The binder covers a largely helical surface of the target, a DUF2493 domain-containing protein, where aromatic and aliphatic side chains lie among arginines and a histidine.

Target sequence: MTGPYRVLVTGSRDWPASNVVWAALNNARDEALITGRSLVVVHGVCPTGADAQARDWCLTANGFVNGVTEEHHPANWRINGRRAGFIRNAHMVYLGADLCLAFIRNGSRGASHTAGLAEQAGIPVRRWTT

Starting binder: SEEEKTLEKIMKKMKEAAKKGDKEKVEDLLGEYLEYTVDFEYTIKEIKKLLKELKAEGNPKQKEIIKILEEALEEVKKINRLLKEKKKKRKQ

This is the structural model for those sequences.
Amino acid sequence: MTGPYRVLVTGSRDWPASNVVWAALNNARDEALITGRSLVVVHGVCPTGADAQARDWCLTANGFVNGVTEEHHPANWRINGRRAGFIRNAHMVYLGADLCLAFIRNGSRGASHTAGLAEQAGIPVRRWTT
Amino acid sequence: SEEEKTLEKIMKKMKEAAKKGDKEKVEDLLGEYLEYTVDFEYTIKEIKKLLKELKAEGNPKQKEIIKILEEALEEVKKINRLLKEKKKKRKQ
Repeated sequence: MTGPYRVLVTGSRDWPASNVVWAALNNARDEALITGRSLVVVHGVCPTGADAQARDWCLTANGFVNGVTEEHHPANWRINGRRAGFIRNAHMVYLGADLCLAFIRNGSRGASHTAGLAEQAGIPVRRWTT
Repeated sequence: SEEEKTLEKIMKKMKEAAKKGDKEKVEDLLGEYLEYTVDFEYTIKEIKKLLKELKAEGNPKQKEIIKILEEALEEVKKINRLLKEKKKKRKQ
């Protein structure tokens, strides 16, 4: 075992279907359990959409007691200015993940930057679109 | 593609703002560009091209803009290198 099973969550701030996010996270938790690993949910701490729904999943269910933790990566606008989003997304991908879950609303123009970077880094990406 | 059109449009606006010395608009457009692009090799080339043009003009109003672009270029190069190294290790 090489440490926690790391799942990077990214998606639209207006992603509507929390049940889809929760189902995907339930599956990721099962995958972590099969390998005997705890689960870390990595996200950018957006107050709405997929990030918020993933946080709700971590808080309301088995997550906070039974080996699910969050890893938060808010953008530091004060230090990095207008580049903060880019730097935060690249940093999350650099730290690595076993899986990226991407929840993208309204097509390619709304595509999550983090999912694109994850693909280029060779991280498996599972996408949901509306 | 629509992504390529968007990047070209943002860069065109950024060049216009940079030539006018509009630092705040360059910062806004650079942030937008960077959160949209995933092709860092292309991004590095485009930022270098703009830097070359601005430095050749020698306009003092562009001094802080050149600094902003140089800092962004170095950050993009650093991230590009780190992600490539991580990808190689992952395949091994």

Nothing here has been tested experimentally: structures and outcomes alike are model predictions. Each trial mutates the parent, the best binder so far.

Binder E35, in helix 2, rests on target F86, while loop residue V38 lies against target G116, L117 and Q120. What is your verdict on E35Q with V38A: a help, a hindrance, or neither? A large hindrance to predicted binding. No reliable pose emerges. Alanine may leave the loop underpacked, but the mutations cannot be judged separately.

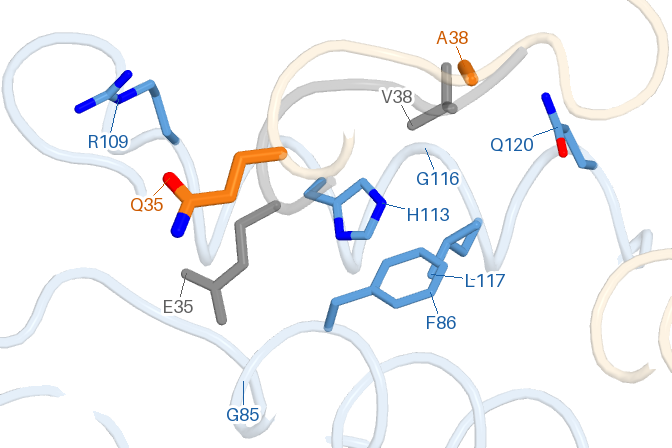
E35Q and V38A near target F86, H113, L117 and Q120, with old side chains gray, new ones orange and target residues blue. The close-ups each come from a single predicted structure, whose polar contacts are dashed; only those that persist from model to model count as bonds in the text.

Binder V38 also hydrogen-bonds through its backbone to target Q120. Is V38H alone worth making? Probably not; binding is predicted to fall. The pose is again uncertain, so contacts offer no explanation.

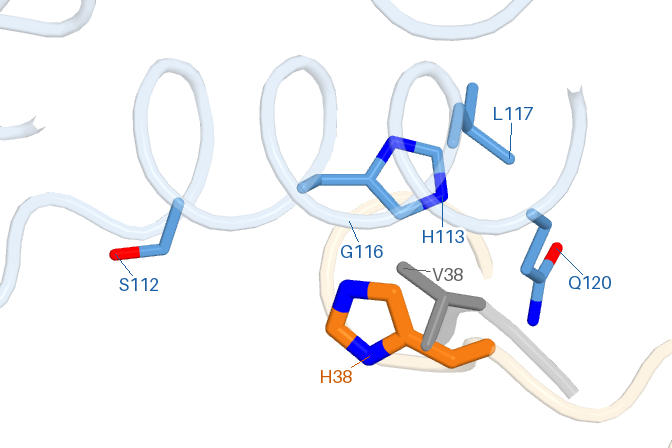
V38H with target H113, G116, L117 and Q120.

In helix 4, binder L83 touches target V93 and Y94. Is L83F an upgrade? Yes, a predicted upgrade, and it becomes the parent. Phenylalanine keeps those contacts and reaches target A90, although some contacts with target Q120 and A121 disappear. The larger ring probably fills this nonpolar patch better.

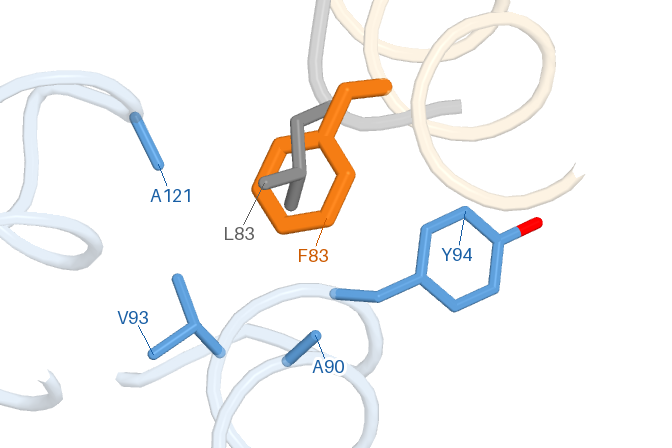
L83F with target A90, V93, Y94 and A121.

Binder F40, in helix 3, nestles against target F86 and L117. What is the net effect of F40I? A large predicted loss in binding. Isoleucine only grazes L117 and misses F86, and binder V38 loses L117 too. Spanning these target residues seems to take the ring's reach.

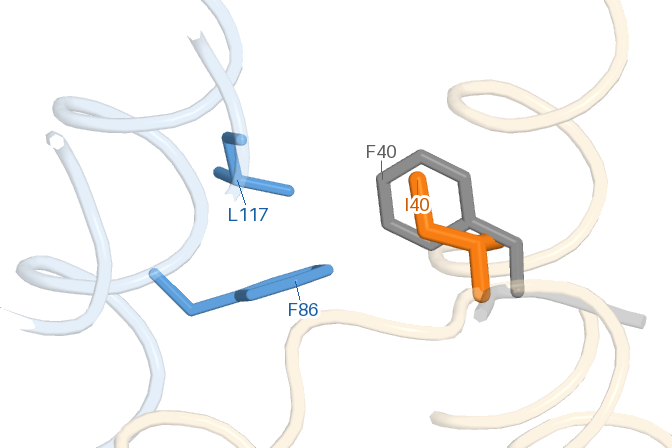
F40I with target F86 and L117.

In this parent, binder E35 only brushes target F86, R109, H113 and nearby glycines. Does E35H improve or worsen binding? It worsens it, by prediction, even though histidine sits more closely against F86 and R109. Losing a negative charge near that arginine may outweigh the packing, as it may have with E35Q.

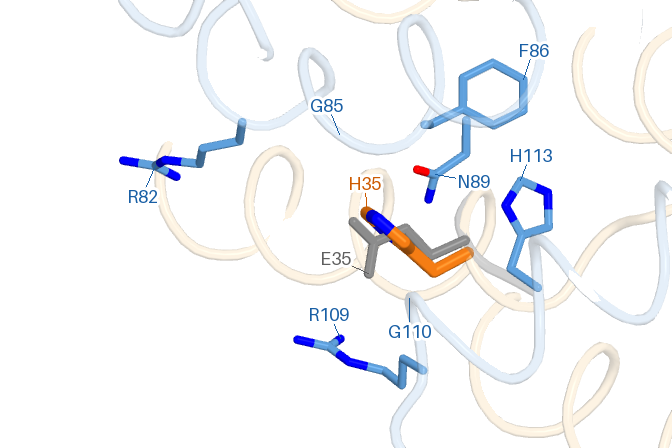
E35H with target F86, R109 and H113.

Binder E27, in helix 2, makes glancing contact with target R82. Would E27Y make the binder better? Probably not; predicted binding looks far worse, with no dependable pose. An acid may matter beside this arginine even without close contact.

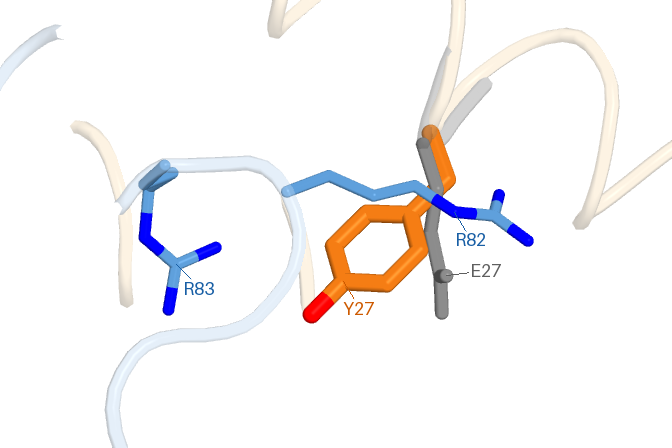
E27Y with target R82 and R83.

Binder L82, in helix 4, leans on target Y94. Is L82Q a help, a hindrance, or neither? A predicted help, and it is carried forward. Glutamine still touches Y94, so the contacts do not explain the gain. Perhaps a flexible, polar side chain suits a partly exposed position.

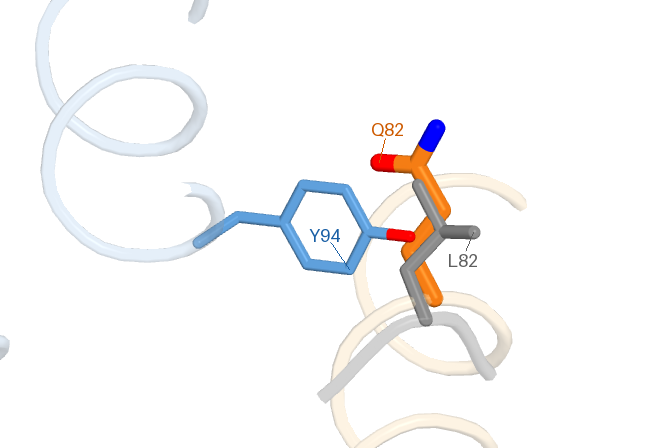
L82Q with target Y94.

With binder Q82 now against target Y94, is Q82F worth trying? Probably not; binding is predicted to drop sharply. Phenylalanine touches the same tyrosine, yet glutamine outperforms both it and leucine, suggesting that hydrophobic bulk is unhelpful here.

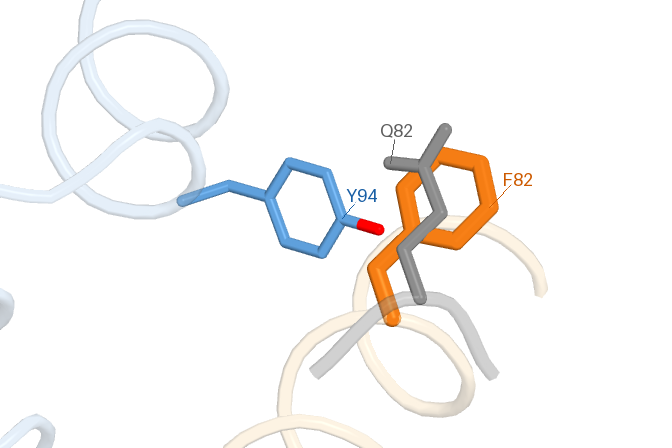
Q82F with target Y94.

Binder V38 now contacts target G116 and L117, in a parent carrying L83F and L82Q. Is V38H an upgrade here? Yes, a predicted upgrade, and it is kept. Histidine hydrogen-bonds to the backbone of target H113 and touches H113, G116, L117 and Q120, while binder E85 gains a hydrogen bond to target Y94. The same mutation scored as a loss earlier, so the helix 4 changes may have seated the loop where histidine fits.

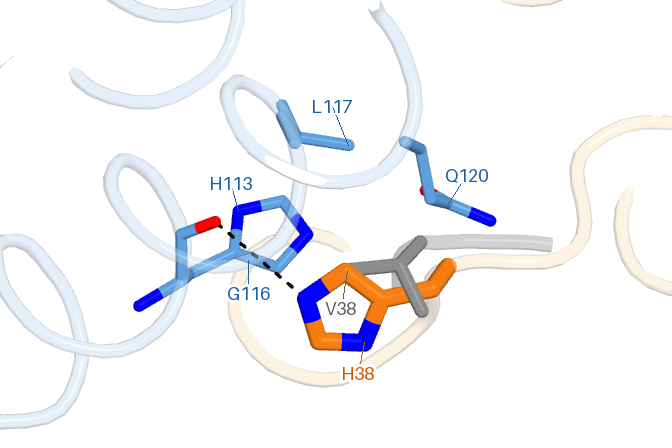
V38H with target H113, G116, L117 and Q120.

Binder A72, in helix 4, sits against target R83. What is the net effect of A72Q? A large loss in predicted binding. The model finds no convincing pose; there may be room only for a small side chain.

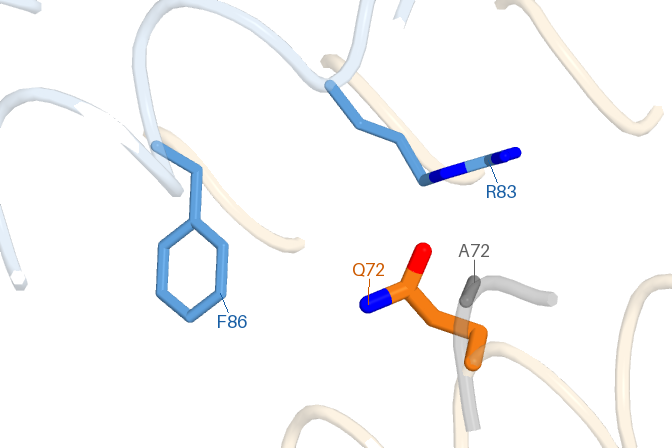
A72Q with target R83 and F86.

Further along that helix, binder E75 forms a salt bridge with target R83 and touches target I87. Does E75K improve or worsen binding? It is predicted to worsen it greatly. Lysine keeps I87 and hydrogen-bonds to target N80, but both binder E75 and E71 lose their salt bridges to R83. New ones from binder E24 and E27, to target R82 and R83 respectively, apparently cannot make up for the reversed charge.

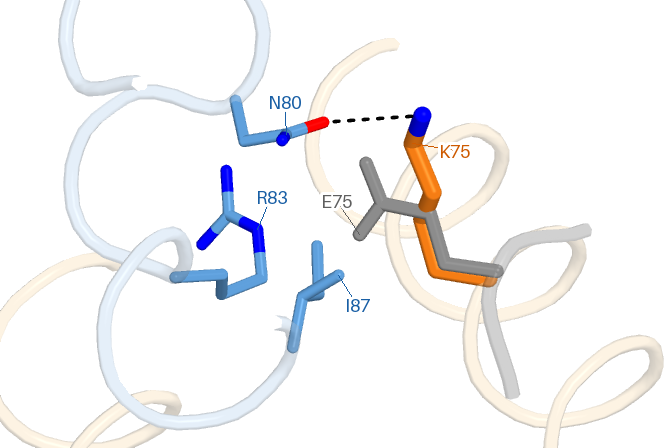
E75K with target N80, R83 and I87.

Binder L30, in helix 2, and A72 both press against target R83. Would L30V with A72I make the binder better? Probably not; it looks far worse in prediction, and its placement is unclear. Crowding at position 72 would fit the glutamine result, but shortening L30 could also be responsible.

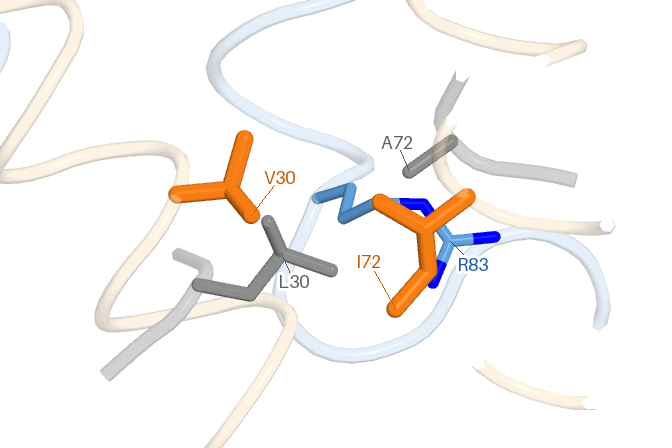
L30V and A72I, laid onto the parent's pose, with target R83.

Binder E32, in helix 2, touches target R109, while binder K86, in helix 4, lies along target Y94 and hydrogen-bonds to its backbone. Is E32D with K86I a help, a hindrance, or neither? A predicted help, and both mutations enter the parent. Aspartate only skims R109, which binder E35 now contacts. Isoleucine gives up the hydrogen bond but touches target Y94 and A121. Nonpolar packing may contribute, though neither mutation is tested alone.

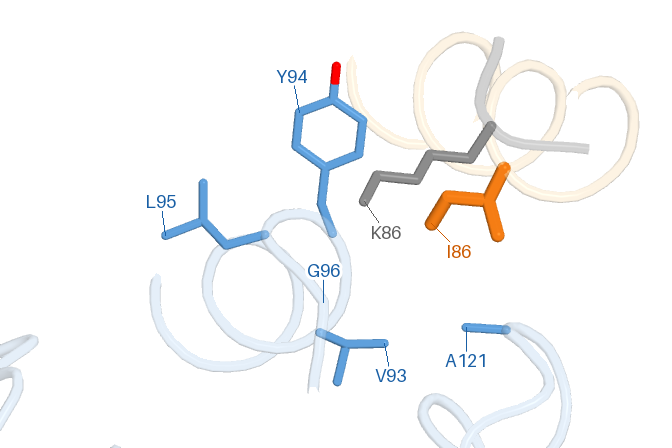
K86I with target V93, Y94 and A121.

In this parent, binder E75 rests on target I87. Is E75W worth it? Probably not; a steep fall in binding is predicted. Tryptophan still meets I87, but binder L30 loses target R83. Like lysine, it removes an acid near that arginine, which may explain both results.

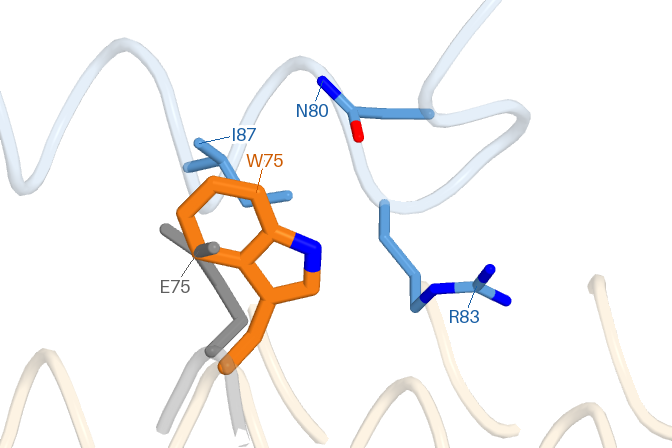
E75W with target N80, R83 and I87.

Binder Y36, in helix 2, has only marginal contact with target H113. Is Y36A an upgrade? More of a sidegrade: predicted binding is about the same, and the parent stays. Alanine grazes H113 too, so the ring probably contributes little.

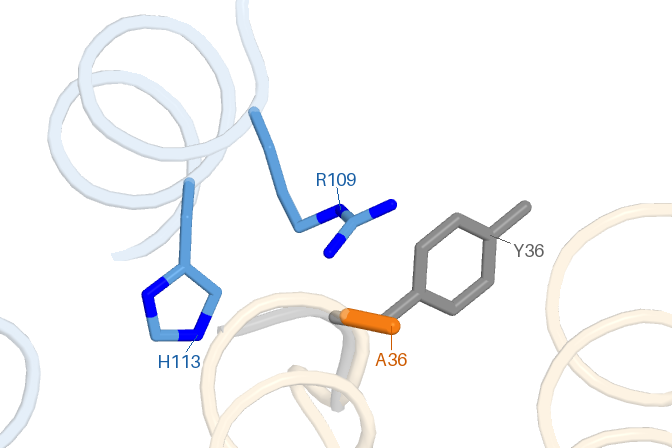
Y36A with target R109 and H113.

Binder L34, in helix 2, is tucked against target R83 and F86, its backbone hydrogen-bonded to target H113. What is the net effect of L34Q? A large predicted loss in binding. Glutamine retains these contacts, so the likely cost is chemical: a polar amide where leucine offered the aromatic ring a nonpolar surface.

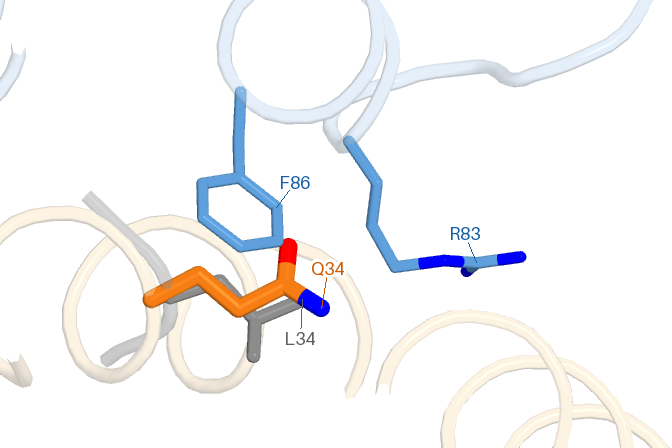
L34Q with target R83 and F86.

The best design overall carries E32D, V38H, L82Q, L83F and K86I. It is predicted to bind far better than the starting binder, with a confidently modelled interface.

Final binder: SEEEKTLEKIMKKMKEAAKKGDKEKVEDLLGDYLEYTHDFEYTIKEIKKLLKELKAEGNPKQKEIIKILEEALEEVKKINRQFKEIKKKRKQ

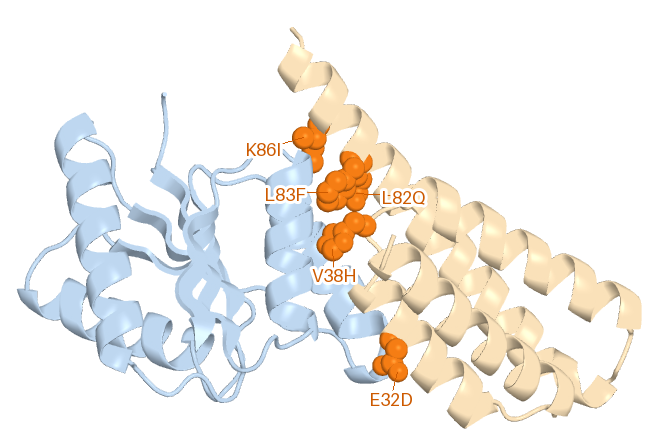
The final complex, with the target pale blue, the binder pale orange and side chains that differ from the start as orange spheres.

For this target, the predictions favor a nonpolar center with acidic neighbors. Binder L34 and F40, joined by I79, cover target F86, while F40 and F83 meet target L117 and F83 also touches target V93. Leucine suits position 34, and aromatic rings suit 40 and 83. Beside target Y94, glutamine is preferred at binder 82, and isoleucine at 86 is promising, though tested only with E32D. Histidine at binder 38 adds to the backbone hydrogen bonds around target H113, but is favored only with the helix 4 changes in place.

The predictions also favor keeping binder E27, E35 and E75 near the target's arginines, and alanine at 72, while the tyrosine at 36 appears dispensable. They argue against a polar residue at 34, a smaller one at 40, hydrophobic bulk at 82, a larger side chain at 72, and a positive charge or bulky ring at 75.